Side-chain changes in an antibody Fv against a DUF951 protein

The target was a small bacterial protein containing a DUF951 domain, with this sequence: MIDKIQVGDILELPKKHPCGGNRWIVLFSGVDIKLKCEKCGRIVMLPRIEVRRKAKKVGEVNLEELLKYE

The binder was an antibody Fv, its heavy chain (HC) and light chain (LC) each numbered sequentially. It started as: VH: EVQLLESGGGLVQPGGSLRLSCAASGFTFSDYDMSWVRQAPGKGLEWVSSITSTTGYTYYADSVKGRFTISRDNSKNTLYLQMNSLRAEDTAVYYCARGLGIPFYDGDDEVVWGQGTTVTVSS VL: QAVLTQPASLSASPGASASLTCTLRSGLSIEKQLIYWYQQKPGSPPQYLLRYHDDSSKQQGSGVPSRFSGSKDASANAGILLISGLQSEDEADYYCMIELGDDDVFGGGTKLTVL

In silico complex, binder last:
Amino acid sequence: MIDKIQVGDILELPKKHPCGGNRWIVLFSGVDIKLKCEKCGRIVMLPRIEVRRKAKKVGEVNLEELLKYE
Amino acid sequence: EVQLLESGGGLVQPGGSLRLSCAASGFTFSDYDMSWVRQAPGKGLEWVSSITSTTGYTYYADSVKGRFTISRDNSKNTLYLQMNSLRAEDTAVYYCARGLGIPFYDGDDEVVWGQGTTVTVSS
Amino acid sequence: QAVLTQPASLSASPGASASLTCTLRSGLSIEKQLIYWYQQKPGSPPQYLLRYHDDSSKQQGSGVPSRFSGSKDASANAGILLISGLQSEDEADYYCMIELGDDDVFGGGTKLTVL
């Protein structure tokens, strides 16, 4: 279970998005987590509890890189 | 069998209101994103609105923002679309569509469409 | 400029192949997009055919014949729906769709005539 989820974190989820990507960039971190698929750019909202329980942190992007994903 | 059944369509005057329902069965409703898509007579498909599974976040096409409200009741397996301030250009068949499941769900990810319900906005 | 552009109509003979294009607006790359395809016959709701991102990330809809397939033409910035061995029942409207950020975006549709 990951302890902290911050904007710019790159998370790996156990199930791939239908595009084949399993890495997600955190765009917003509150009660729910906004994630953008690194491979195709699809945005999803997931409960913080589920993300903490099932995700692994695998990297992070800096603010300049994050703005390019916007 | 996965099924979506829309209801609540009808004839309404401009400026009026209407509430559409979509009854879902044959799958775990709370695990899926849901959408409304409409089709004006003789025209193509137009995405209207989506709502995420358990988080309940809502998204709208610019053409309906501020007038339409999507909601869901997971205890009743039902998706809703509240349509206010209706205009003639809202005349369409409205389809309920099942989107993707959440990434942790290992069920099928197939898109499913309902049969549609017709909304006519006319003086 | 429309986000997705499909030709309004296409005709092909029974037994031939039809290649339906779905062109993405310049400034966006089709290589990054997961493309969905739907079929709609007159008087009926749309039906899911397939989705395609790449050869390792695709799905055929339940009951959809293998003669329907998805691909991409990167040089044209387009998704492709290929229908081989055309049958009269393939006469329908075909829509592509992408998930663009938070929004779903449909193409304008192509009417396929089999004659």

Binder residues carry HC or LC throughout, and the others belong to the target. The site comprised a loop from Lys15 to Gly20, a stretch from Lys39 to Pro47, and nearby residues including Leu13, Trp24 and Asp32. It offered both hydrophobic surface and positive charge. All structures and binding effects here were computed, not measured, and may be mistaken. Each variant was built from and compared with the reference, the best design up to that point.

In the HC Phe104Lys variant, predicted recognition of the target was intact. The ring, in CDR-H3, had rested against Leu13, Leu46, Glu50, Val51 and Lys54, whereas the lysine only grazed His17 and Pro18. The binder shifted and HC Tyr105 took over Leu13 and Leu46, which may have offset the loss. The starting design remained the reference.

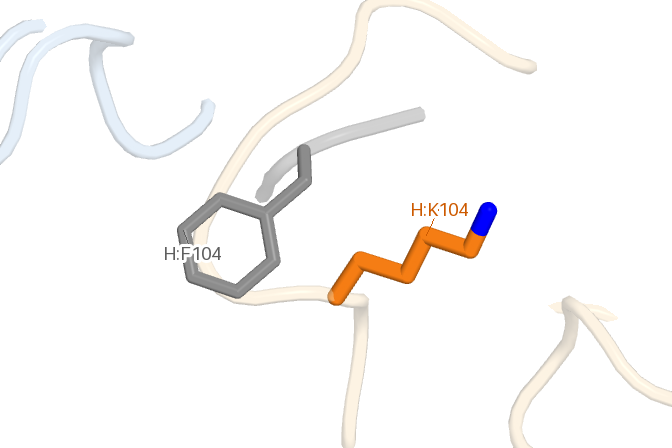
HC Phe104Lys, with the old binder laid onto the new pose, the old side chain gray and the new orange; target residues, blue in close-ups, are too distant to appear. The close-ups each come from a single predicted structure, whose polar contacts are dashed; the text follows the consensus of the predictions, so the two can differ.

With LC Glu99Lys, predicted binding went down. This CDR-L3 glutamate had formed a salt bridge with Arg42, so a lysine probably replaced attraction with repulsion. The variant could not be placed reliably on the target, and it was dropped.

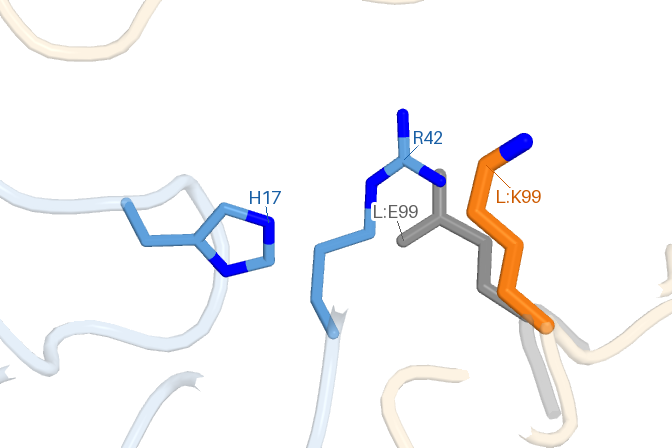
LC Glu99Lys with target His17 and Arg42.

LC Ser57Leu was, by computation, probably a worse binder. The serine, in CDR-L2, had touched Cys19 and hydrogen-bonded to its backbone. Leucine is bulkier and lacks the hydroxyl, but without a trustworthy model of the complex these possible causes could not be separated. Serine stayed.

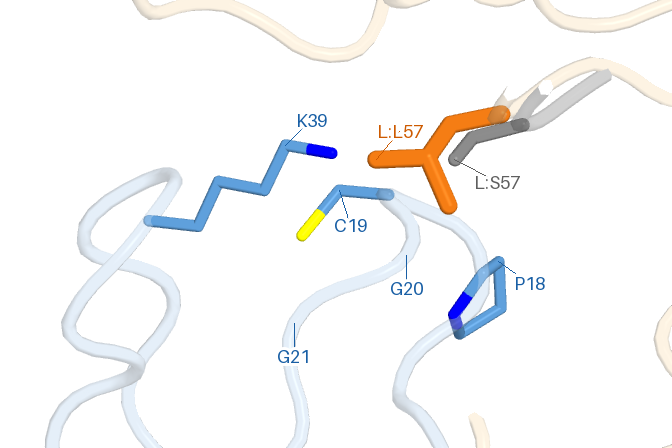
LC Ser57Leu laid onto the earlier pose, with target Pro18, Cys19, Gly20, Gly21 and Lys39.

In simulations of the complex, LC Lys32Ile was predicted to bind about as favorably as the reference. The CDR-L1 lysine had skimmed Lys39 and Cys40, and isoleucine settled against Cys40. Gains elsewhere, such as HC Pro103 on Val44, may have balanced losses, such as HC Leu100 on Pro18. The mutation was not kept.

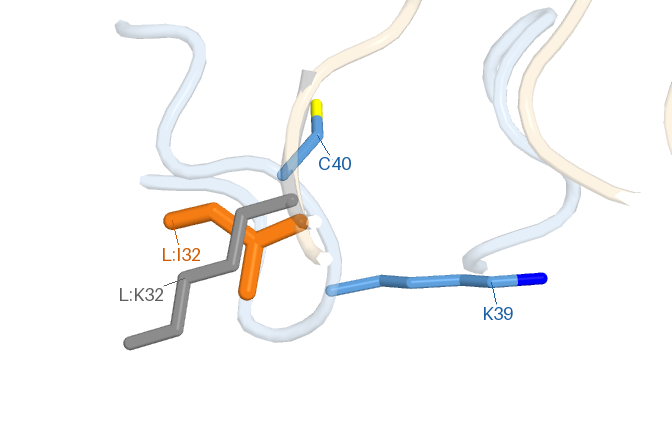
LC Lys32Ile with target Lys39 and Cys40.

In the variant combining HC Tyr105Arg and LC Gln33Lys, predicted recognition was better. The CDR-H3 tyrosine had made a backbone hydrogen bond to Lys15, while the arginine lay near the like-charged Lys54. LC residue 33, in CDR-L1, only brushed Cys40 before and after. The binder shifted and LC Ser57 gained a hydrogen bond to Lys39, but other contacts were lost. The contacts did not clearly explain the gain, and neither mutation could be credited alone. The pair entered the reference.

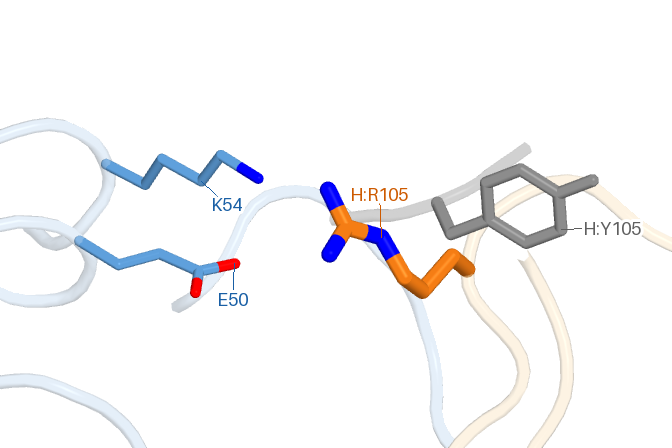
HC Tyr105Arg with target Glu50 and Lys54.

With LC Asp102Met, modelled binding went up. The CDR-L3 aspartate had lain against Ile43. Methionine kept that contact, reached Lys34 and added a backbone hydrogen bond to Arg42. A flexible nonpolar side chain plausibly suited Ile43 better than a carboxylate, which is costly to shield from water. This variant became the reference.

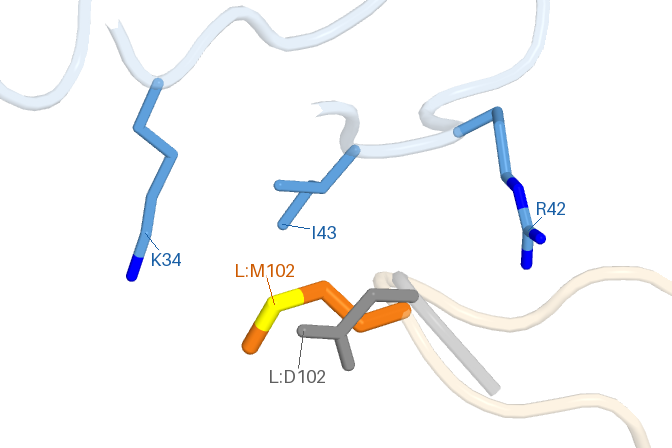
LC Asp102Met with target Lys34, Arg42 and Ile43.

HC Arg105Tyr, which restored the starting residue, was predicted to be a better binder. In the reference, the arginine had a backbone hydrogen bond to Lys15. Tyrosine instead paired backbone to backbone with Lys16 and lay against His17 and Pro18, while HC Ile102 reached Pro18 and the HC Gly101 backbone bonded to Arg42. Aromatic rings often pack well on proline, and this one may have helped seat the whole loop. The mutation was carried forward alongside LC Lys33 and LC Met102, showing that a member of a successful pair need not be the best choice at its position.

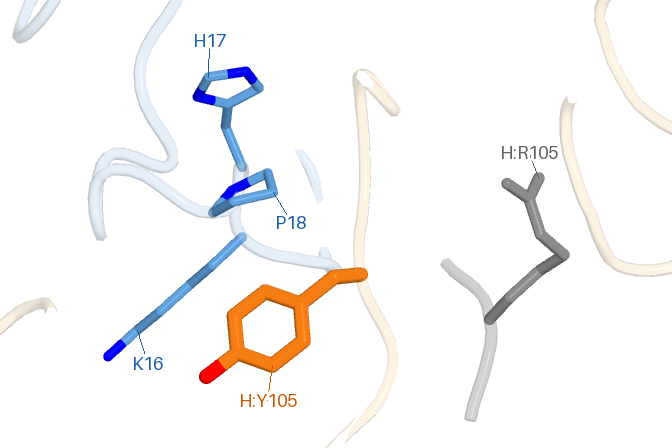
HC Arg105Tyr, with the old binder laid onto the new pose, beside target Lys16, His17 and Pro18.

In simulations, LC Gly101Ala was predicted to bind less favorably than the reference. The CDR-L3 glycine had hydrogen-bonded through its backbone to both Arg42 and Ile43. Alanine kept the Ile43 bond and added packing there, but lost the Arg42 bond, and the bonds from HC Gly101 to Arg42 and HC Tyr105 to Lys16 also disappeared. One methyl group apparently disturbed a close backbone fit, and glycine was retained.

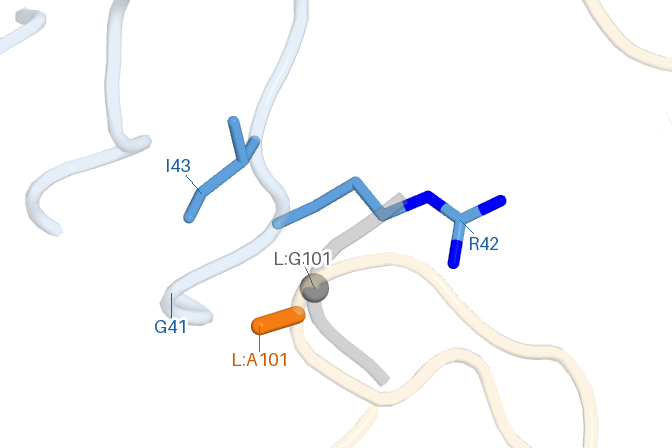
LC Gly101Ala with target Gly41, Arg42 and Ile43.

In the LC Tyr36Trp variant, predicted recognition was far poorer. The CDR-L1 tyrosine had scarcely reached Pro18, and tryptophan made no consistent contact with the target. HC Tyr105 also lost its bond to Lys16. These changes hardly accounted for so large a drop, although the bigger ring may have crowded neighboring binder loops. The reference stood.

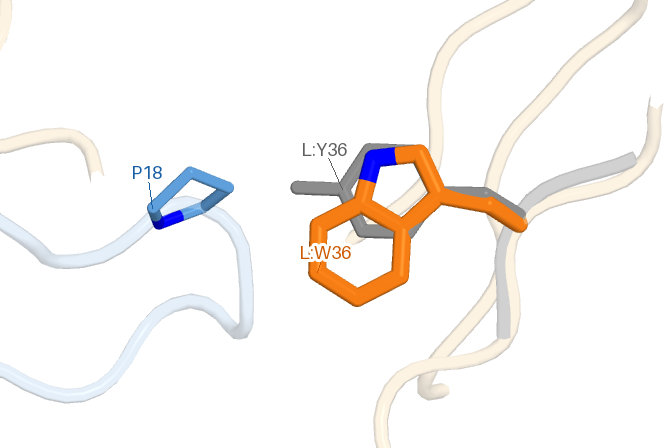
LC Tyr36Trp with target Pro18.

With LC Arg51Met, computed binding went down sharply. This framework arginine had leaned on Pro18, and the variant gave no dependable binding geometry. Methionine can also pack against proline, so the guanidinium group may have had a structural role that the target contacts did not reveal. Arginine stayed.

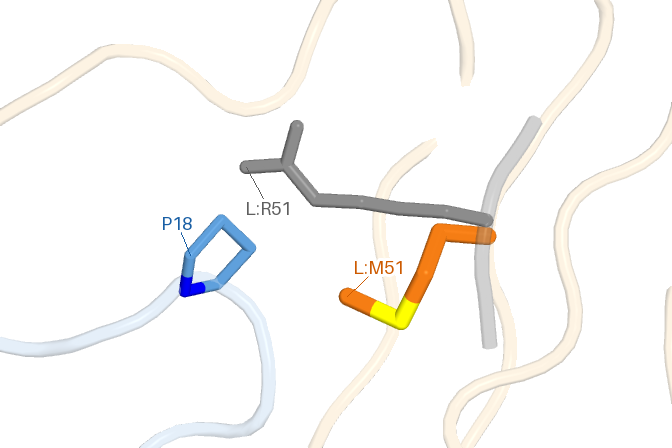
LC Arg51Met laid onto the earlier pose, with target Pro18.

LC Arg51Gly together with LC Asp104Gln was predicted to be a far worse binder, and was set aside. The mutations removed both the side chain resting on Pro18 and a CDR-L3 charge paired with Arg42, and the resulting placement was uncertain. Since replacing LC Arg51 alone had already been very costly, the share due to LC Asp104Gln was unknown.

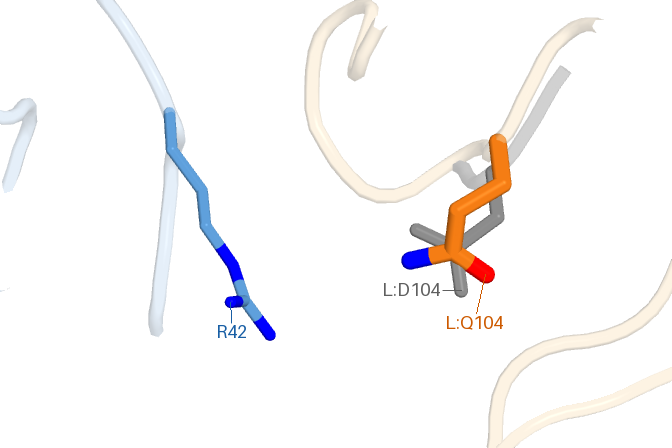
LC Asp104Gln with target Arg42.

In simulations, the variant with HC Phe104Ile and HC Tyr105Phe was computed to bind less favorably than the reference. HC Phe104 had by then been contacting Leu13, Lys15, Trp24 and Leu46, and isoleucine kept the last two and added Val44. HC Phe105 lay against Lys54, giving up tyrosine's contacts with Lys16, His17 and Pro18. Either the lost ring or the lost hydroxyl could have rearranged the loop. Neither mutation was kept.

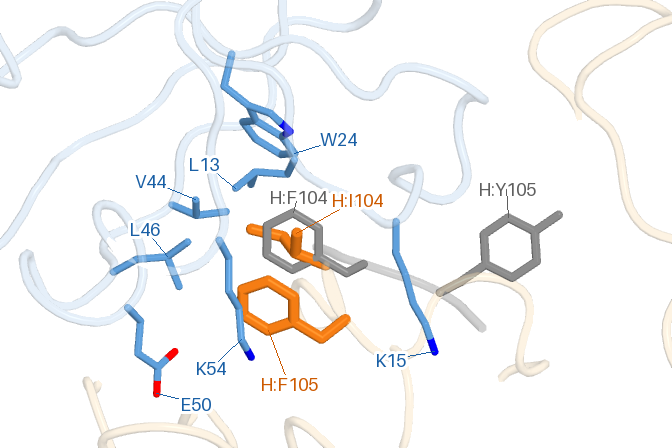
HC Phe104Ile and HC Tyr105Phe with target Leu13, Lys15, Trp24, Val44, Leu46, Glu50 and Lys54.

In the variant pairing HC Phe104Arg with LC Asp103Trp, predicted recognition was poorer. The arginine left the hydrophobic patch and just skimmed Pro18, while the CDR-L3 tryptophan preserved aspartate's backbone bond to Arg42. HC Tyr105 moved onto Leu46 and lost Lys16. A similar move had been tolerated with HC Phe104Lys, perhaps because there was then no Lys16 bond to lose, though the tryptophan may also have contributed here. The reference was unchanged.

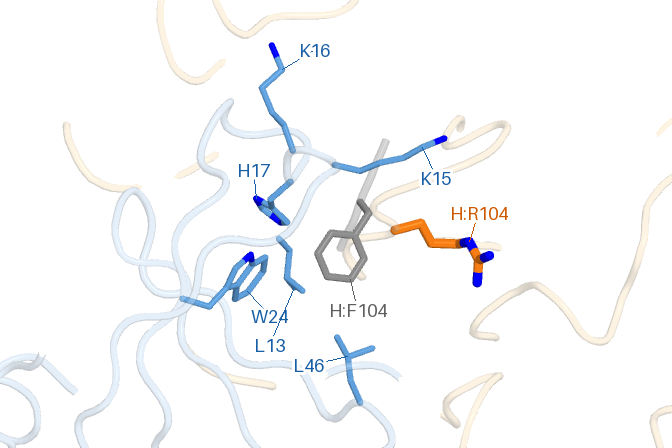
HC Phe104Arg with target Leu13, Lys15, Lys16, His17, Trp24 and Leu46.

With HC Ile102Ser, modelled binding stayed about level. The CDR-H3 isoleucine had covered Pro18 and made a backbone hydrogen bond to His17. Serine touched both only lightly, and the salt bridge from HC Asp106 to Lys15 was lost. The contacts did not explain this tolerance. Isoleucine remained in the reference.

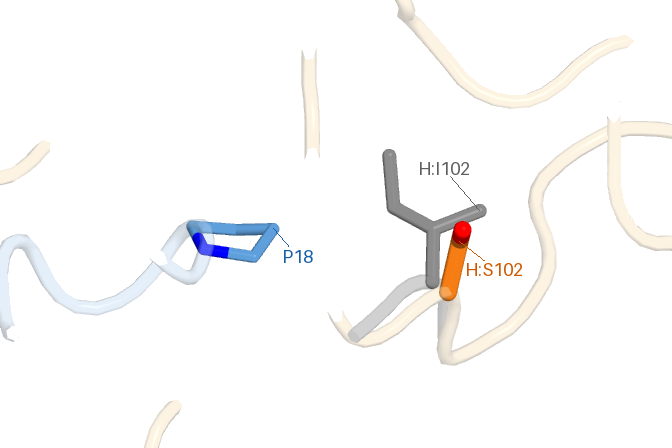
HC Ile102Ser with target Pro18.

HC Tyr105Asp was, by prediction, probably a worse binder. Aspartate made a backbone hydrogen bond to Lys15 in place of tyrosine's contacts with Lys16, His17 and Pro18. The binder shifted, separating HC Ile102 from Pro18 and breaking the HC Gly101 bond to Arg42. Even near lysines, a negative charge seemed a poor substitute for the tyrosine, and it was not adopted.

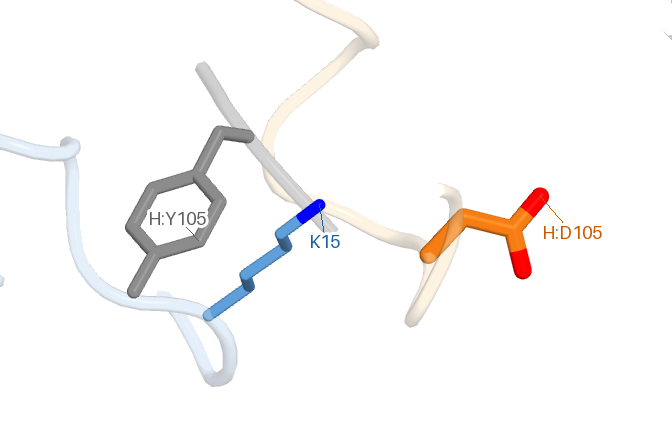
HC Tyr105Asp, with the old binder laid onto the new pose, beside target Lys15.

The best design overall was the reference reached with HC Arg105Tyr, differing from the start only by LC Gln33Lys and LC Asp102Met. Its predicted binding was far better than that of the start, with moderate confidence in the modelled interface. Its sequence was: VH: EVQLLESGGGLVQPGGSLRLSCAASGFTFSDYDMSWVRQAPGKGLEWVSSITSTTGYTYYADSVKGRFTISRDNSKNTLYLQMNSLRAEDTAVYYCARGLGIPFYDGDDEVVWGQGTTVTVSS VL: QAVLTQPASLSASPGASASLTCTLRSGLSIEKKLIYWYQQKPGSPPQYLLRYHDDSSKQQGSGVPSRFSGSKDASANAGILLISGLQSEDEADYYCMIELGMDDVFGGGTKLTVL

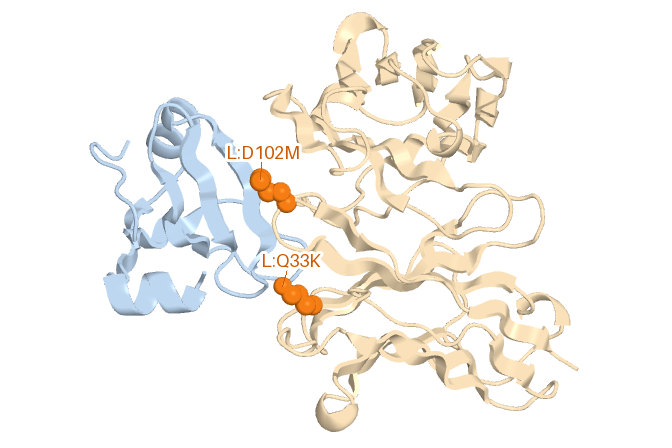
The final complex, with the target pale blue, the binder pale orange, and the side chains of LC Lys33 and LC Met102 as orange spheres.

The predictions favored a binder that gripped Arg42 and Ile43 through CDR-L3, with acidic LC Glu99 and LC Asp104 for the arginine, LC Gly101 for close backbone pairing, and nonpolar LC Met102 for the isoleucine. Along the Lys16 to Cys19 loop, they favored aromatic HC Tyr105, small, hydrogen-bonding LC Ser57 and framework LC Arg51. HC Phe104 covered the hydrophobic patch at Leu13, Trp24 and Leu46, although lysine was tolerated there in the starting design. HC Tyr57 on Asp32 and LC Asp54 on Lys39 supplied further, untested contacts, and LC Lys33 was never assessed alone. The predictions argued against positive charge facing Arg42, added bulk at LC positions 36, 57 and 101, and replacement of LC Arg51 or, in the final setting, HC Tyr105.